# Recognition of the plk-2 POLO box domain by an antibody Fv

An arginine near the end of a helix was the landmark of this site on the POLO box domain of *Caenorhabditis elegans* serine/threonine-protein kinase plk-2. Loops from both chains of the starting antibody Fv met around it, while a neighbouring strand and loop of the target offered aromatic, polar and basic side chains.

Target sequence: TLRVWFRTKSAIVLHLSNGTVQINFFNDHIKMVLCPLMQAVTFIDENKRMFTYKFSHLAENGCPEKFLHRIQYAKCMIQRLVE

Starting Fv: VH: QLQLQESGPGLVKPSETLTLTCTVSGGSVNDGRSQWVWIRQPPGKGLEWIGHIIPYDTPDYNPSLKSRVTVSVDTSKNQFSLKLNSVAATDTALYYCARGYGRGRSVSLDIWGQGTLVTVSS VL: QSALTQPASVSGSPGQSITISCTGTSSDVERLDYLSWYQQHPGKAPELMIYKVSKRPSGVSDRFSGSKSGNTASLTISGLQAEDEADYYCSSGLLDRPIVFGGGTKLTVL

All structures and outcomes here were computed rather than measured, so every effect on binding is a prediction. The prefixes H: and L: mark the antibody's heavy and light chains, and target residues carry no prefix. Numbering runs sequentially along each chain and follows no antibody scheme. Each candidate was built from, and compared with, the baseline, meaning the best design up to that point.

## The aromatic strand at W5 and F6

H:R105V, in CDR-H3, gave a poorer predicted binder. The long arginine had lain against both W5 and F6, whereas valine reached only F6, which suggests that length mattered here. Contacts also shifted farther away: H:I54 left T8 and M77, and a new salt bridge between H:R33 and E83 did not make up the difference.

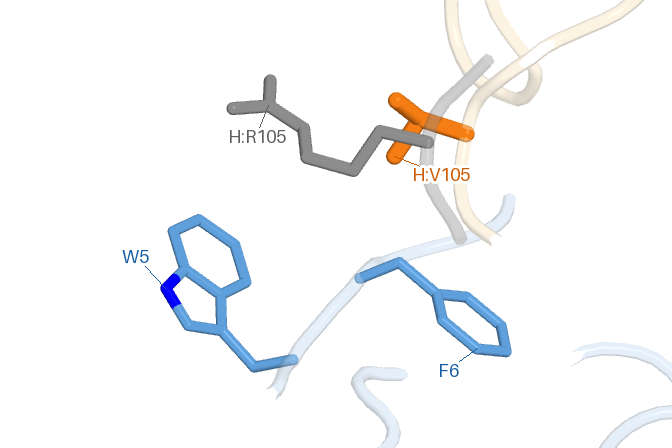
H:R105V beside W5 and F6, with the old side chain in gray, the new one in orange and target residues in blue. Here and below, any dashes link polar atoms that lie close in one sampled model; the text follows the consensus of the predictions, so the two can differ.

With L:L95Y in CDR-L3, the Fv was far less likely to bind, by the model. Leucine had rested against F6 and R80, the landmark arginine, linking strand to helix. The tyrosine candidate could not be placed reliably on the target, perhaps because its ring was too large for that space.

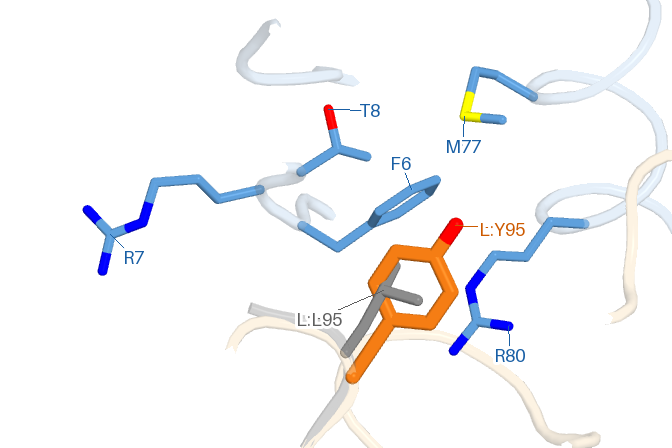
L:L95Y among F6, R7, T8, M77 and R80.

L:L95I made a poorer predicted binder. Isoleucine still touched F6 and R80 and added T8, but H:I54 lost M77 and H:R105 lost W5. Since the two isomers differ in branching rather than size, the position seemed sensitive to shape. The starting design remained the baseline.

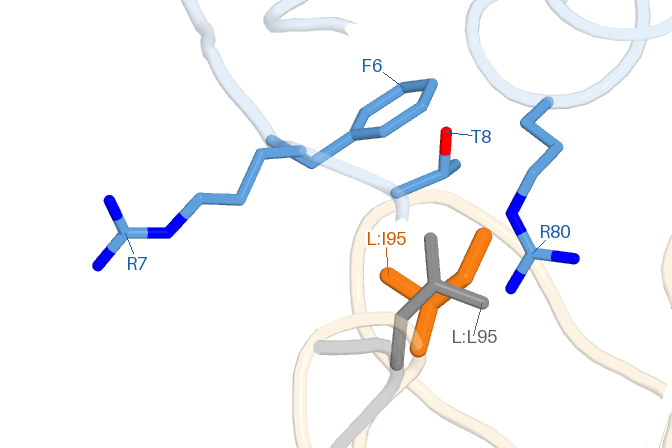
L:L95I with F6, R7, T8 and R80.

## The end of the helix

A candidate combining H:N30T and H:R33I in CDR-H1 with L:R97E in CDR-L3 was about as likely to bind as the baseline, by the model. Isoleucine stayed against Q79 and R80 but could not make the arginine's hydrogen bonds to the backbone of Q79 and V82. Meanwhile H:T30 settled against C76, and H:G32 and H:R103 formed bonds to the Q79 backbone, possibly compensating. Neither residue at L:97 held a lasting target contact. The mutations were not kept.

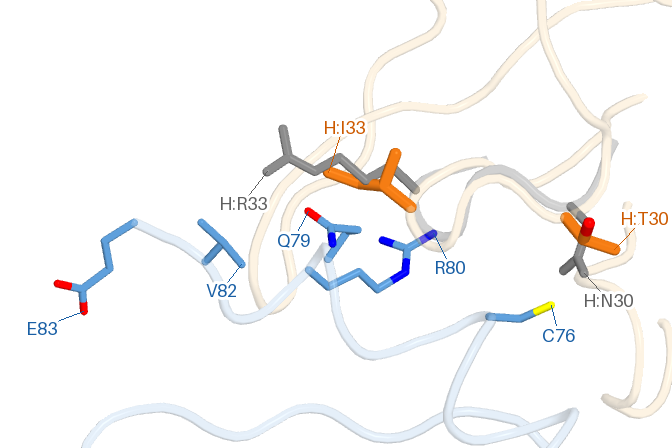
H:R33I and H:N30T near C76, Q79, R80, V82 and E83.

Together, H:R33W, L:L95W and L:R97E produced a far poorer predicted binder. No dependable bound arrangement emerged, so the new contacts could not be read. Tryptophan at L:95 may have crowded the site, as suspected for tyrosine, but the helix-binding arginine was removed too, and the effects could not be separated.

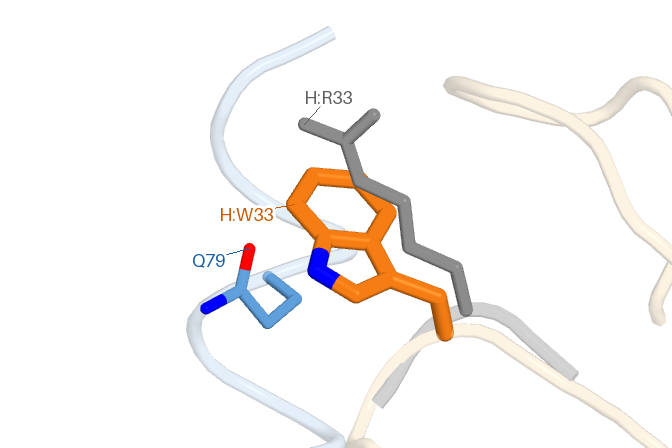
H:R33W near Q79, with the old binder laid onto the new pose.

On its own, H:R33I left the Fv far less likely to bind, by the model. Its backbone bond to R80 survived, but the side-chain bonds to Q79 and V82 disappeared, as did the packing against Q79 and R80. Arginine suits the end of a helix, where exposed carbonyls need hydrogen-bond donors. The earlier tolerance of isoleucine therefore seemed to depend on H:N30T, L:R97E or both.

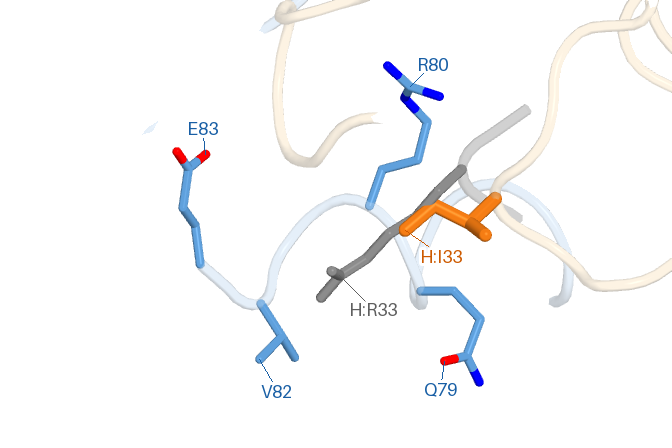
H:R33I beside Q79, R80, V82 and E83.

The CDR-H3 mutation H:G104S yielded a comparable predicted binder and was not retained. Glycine had bonded to R80 through its backbone, and serine did the same. The position evidently had room for a side chain, although this small polar one found no partner on the target.

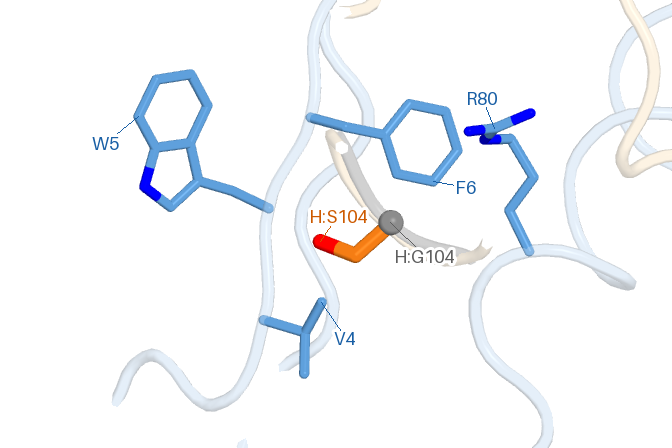
H:G104S with V4, W5, F6 and R80.

## CDR-H2 and the loop from T8 to S10

H:T58I, in CDR-H2, gave a slightly better predicted binder and became the baseline. Like threonine, isoleucine lay against K9 and bonded to S10 through its backbone. A more hydrophobic side chain may have suited the lysine's aliphatic stem, but the unchanged contacts did not explain the gain.

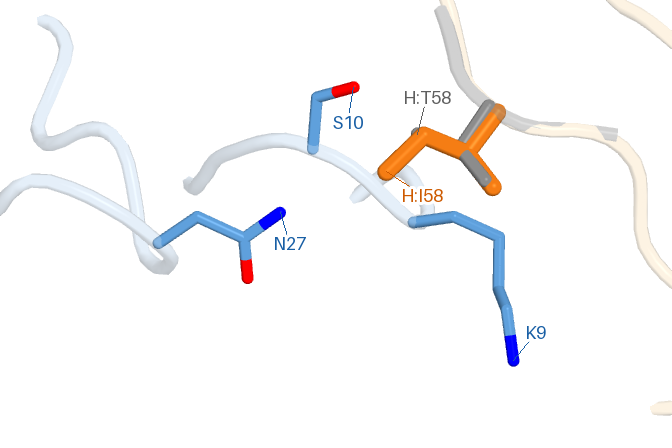
H:T58I beside K9, S10 and N27.

At the same position, H:I58K left the Fv about equally likely to bind, by the model. Lysine preserved the K9 and S10 contacts and reached N27 with a new hydrogen bond, while H:I54 lost touch with T8. An added polar contact often brings little because it replaces bonds to water. Isoleucine stayed.

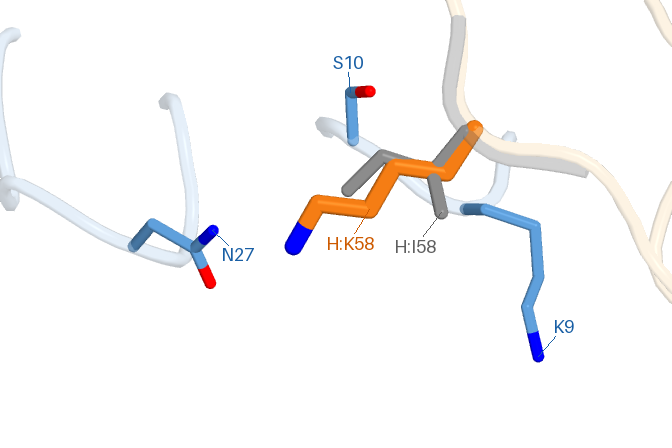
H:I58K beside K9, S10 and N27.

The combination of H:D31N, H:I54L and H:Y101R, one in each heavy-chain CDR, made a better predicted binder and was carried forward. H:L54 kept the contact with M77 but not T8. Position H:31 only grazed Q79 before and after, and H:101 had no persistent partner in either form.

Their neighbours changed more: the H:G32 backbone gained bonds to Q79 and R80, and H:P55 met C76, although H:G102 lost its bond to R80. The loops may have seated better on the helix, but no single mutation could be credited.

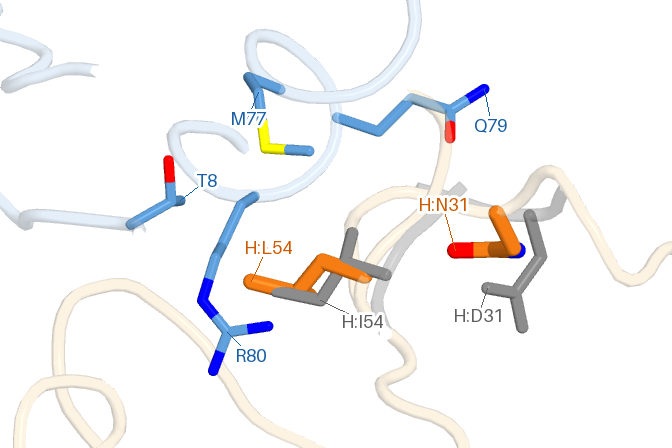
H:I54L and H:D31N with T8, M77, Q79 and R80.

## The surfaces around R80 and L81

With H:G104L, the Fv was slightly more likely to bind, by the model, and this candidate became the baseline. Leucine retained the backbone bonds to R80 and laid its side chain against V4, F6 and L81. Covering this hydrophobic patch, which neither glycine nor serine had done, plausibly accounted for the gain. Next door, H:R103 acquired a bond to the V82 backbone.

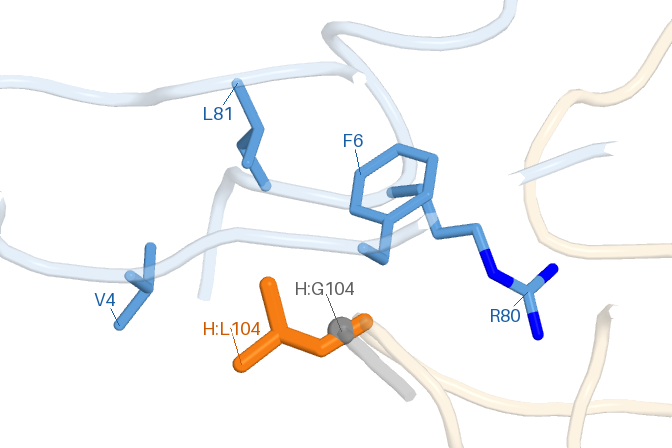
H:G104L among V4, F6, R80 and L81.

H:Q35L, in CDR-H1, made neither a better nor a poorer predicted binder and was set aside. Neither side chain engaged the target steadily. Elsewhere, H:R33 came against Q79 while H:D57 lost its bond to T8 and H:R105 left F6, rearrangements with no evident net effect.

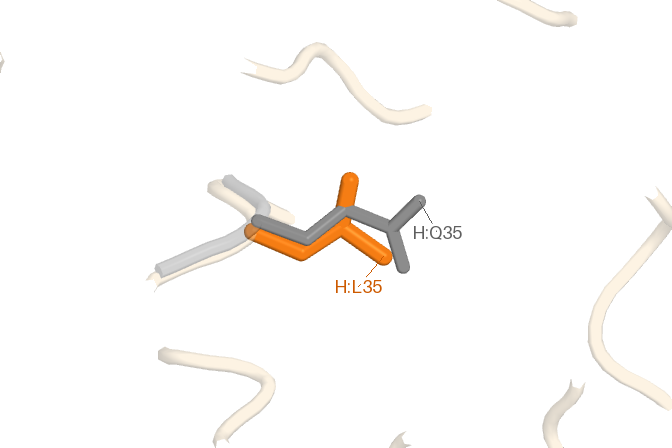
H:Q35L, with no target residue close enough to be drawn.

Introducing H:N30L, H:G102Y and H:R103H together gave a poorer predicted binder. H:R103 had bonded to the backbone of L81 and V82 and touched E83, but histidine held none of these contacts. H:Y102 leaned on R80 in place of glycine's backbone bond, which had returned in this baseline, and H:L104 lost its own bonds to R80. H:L30 merely brushed C76. Disruption of the CDR-H3 hydrogen bonds was a likely cause, though no mutation was tested alone.

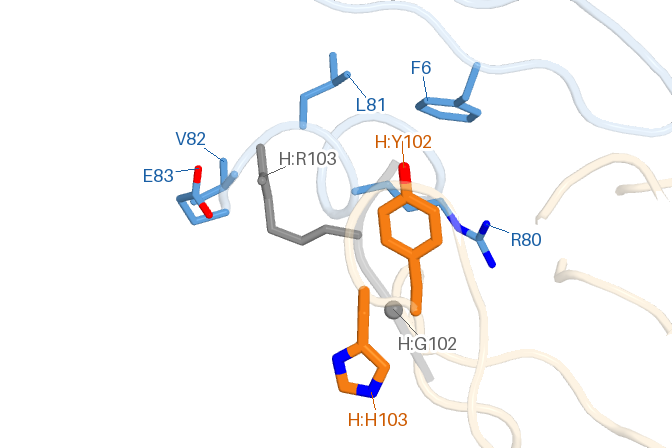
H:R103H and H:G102Y near F6, R80, L81, V82 and E83.

The candidate carrying H:N31S, H:R33I and H:G102S was less likely to bind, by the model. H:I33 touched Q79 but lacked the arginine's hydrogen bonds, and H:S31 had no stable partner. Although H:S102 bonded to R80, H:R103 released the backbone of L81 and V82. The end of the helix thus lost its bonds from both arginines, which may explain the combined result.

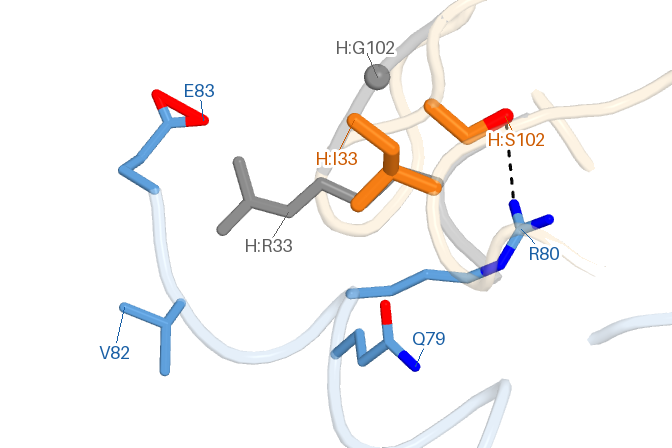
H:R33I and H:G102S with Q79, R80, V82 and E83.

## The helix face and the target's tail

H:P55Y in CDR-H2, joined by H:G102R and H:S106E in CDR-H3, resulted in a much poorer predicted binder. Proline had sat at the fringe of Y73, C76 and M77, while the backbones of H:G102 and H:S106 had bonded to R80. The new complex was too uncertain to interpret. All three side chains grew, so crowding or altered loop shape was possible.

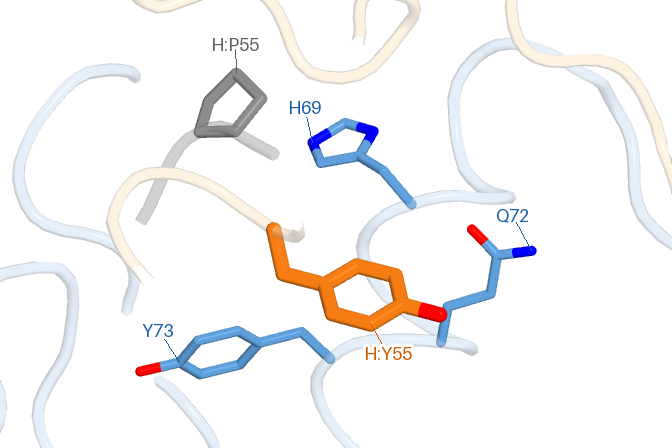
H:P55Y near H69, Q72 and Y73, with the old binder laid onto the new pose.

After H:R103F, binding was about as likely as before, by the model. Phenylalanine exchanged the arginine's bonds to the L81 and V82 backbone for packing across L81, V82 and E83. Surface coverage apparently could stand in for hydrogen bonding here, whereas histidine in the earlier combination had supplied neither. The baseline kept its arginine.

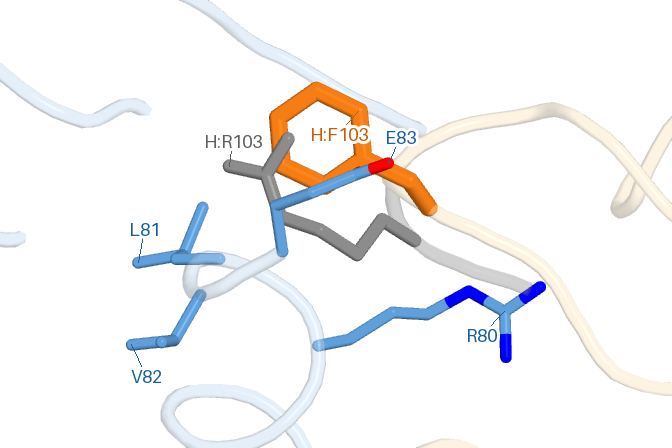
H:R103F beside R80, L81, V82 and E83.

Combining H:P55F, H:R103Y and H:L104D made the Fv far less likely to bind, by the model. Its position on the target could not be established. Aspartate would be a poor match for the V4, F6 and L81 patch that leucine had covered. However, this candidate also replaced H:P55 with an aromatic ring, as an earlier unplaceable one had, so the cause remained open.

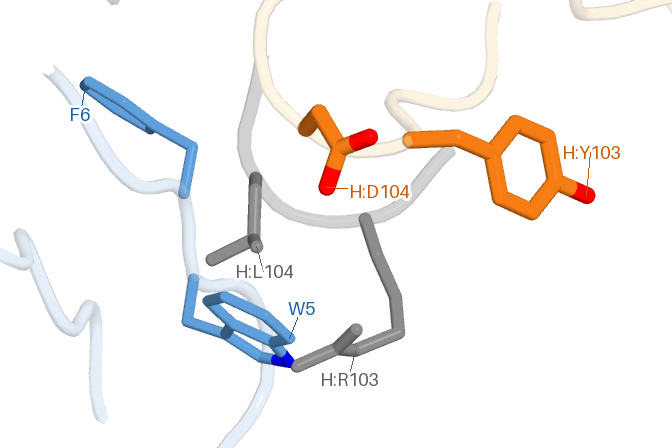
H:L104D and H:R103Y near W5 and F6, with the old binder laid onto the new pose.

## The glycines facing Q79 and R80

H:G32S, in CDR-H1, produced a far poorer predicted binder. Glycine had bonded to Q79 and R80 through its backbone. Serine instead touched C76 and made a side-chain bond to Q79, while adjacent H:R33 left the backbone of Q79 and V82 and formed a salt bridge with E83. Even a small side chain seemed enough to shift this loop's hold on the helix.

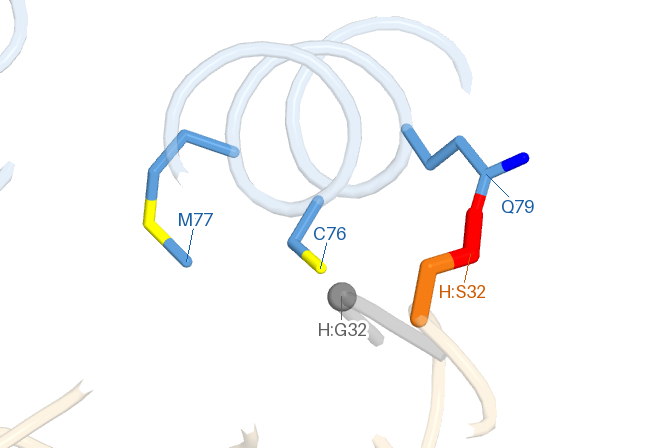
H:G32S with C76, M77 and Q79.

By the model, H:G102D in CDR-H3 made binding less likely. Aspartate kept the backbone bond to R80 but formed no salt bridge with it, despite the opposite charges. H:R103 gained a backbone bond to R80 while losing its bonds to L81 and V82. Those same bonds had gone in the combinations containing tyrosine or serine at H:102, consistent with glycine helping to position its neighbour.

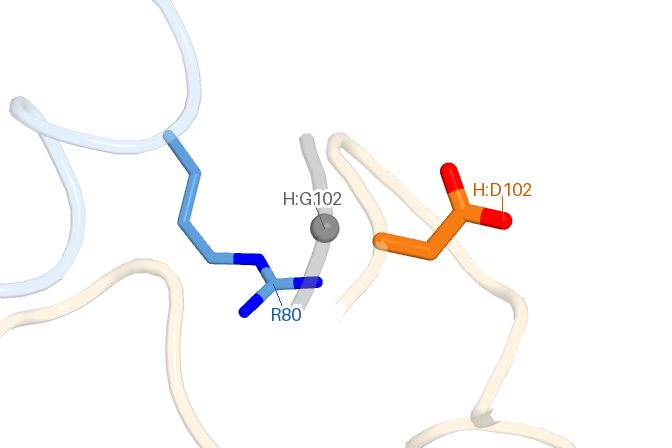
H:G102D beside R80.

## The interface as a whole

The best design was the baseline established by H:G104L, which also carried H:D31N, H:I54L, H:T58I and H:Y101R with an unchanged light chain. It was a far better predicted binder than the starting Fv, and its interface was modelled with confidence.

Final Fv: VH: QLQLQESGPGLVKPSETLTLTCTVSGGSVNNGRSQWVWIRQPPGKGLEWIGHILPYDIPDYNPSLKSRVTVSVDTSKNQFSLKLNSVAATDTALYYCARGRGRLRSVSLDIWGQGTLVTVSS VL: QSALTQPASVSGSPGQSITISCTGTSSDVERLDYLSWYQQHPGKAPELMIYKVSKRPSGVSDRFSGSKSGNTASLTISGLQAEDEADYYCSSGLLDRPIVFGGGTKLTVL

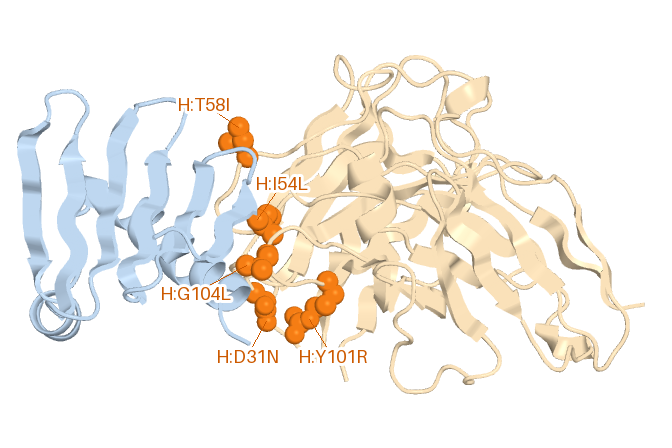
The final complex, with the target in pale blue, the binder in pale orange and side chains that differ from the start as orange spheres.

The predictions favored a binder that surrounded R80 with backbone hydrogen bonds, supplied by H:G32, H:R33, H:G102, H:L104 and H:S106. They preferred glycine at H:32 and H:102, and arginine at H:33 to engage the backbone at the helix end. Position H:103 could meet the target's tail with either arginine's hydrogen bonds or phenylalanine's ring.

Around this polar centre they favored aliphatic side chains: leucine at H:104 over V4, F6 and L81, leucine at L:95 against F6 and R80, and, marginally, isoleucine over threonine at H:58. Arginine at H:105 spanned W5 and F6, and H:L54 lay against T8 and M77 in the final model. H:Y56 on the helix, H:D57 on the T8 to S10 loop, H:D60 at K9 and L:D96 at R7 also carried the interface, but were never varied.

The predictions argued against aromatic or β-branched replacements at L:95, valine at H:105, and isoleucine at H:33 without compensating changes. Aromatics at H:55 and aspartate at H:104 were suspect, although seen only in combinations. A new salt bridge or side-chain hydrogen bond was no assurance of better predicted binding, especially when it came at the cost of bonds to the backbone from Q79 to V82.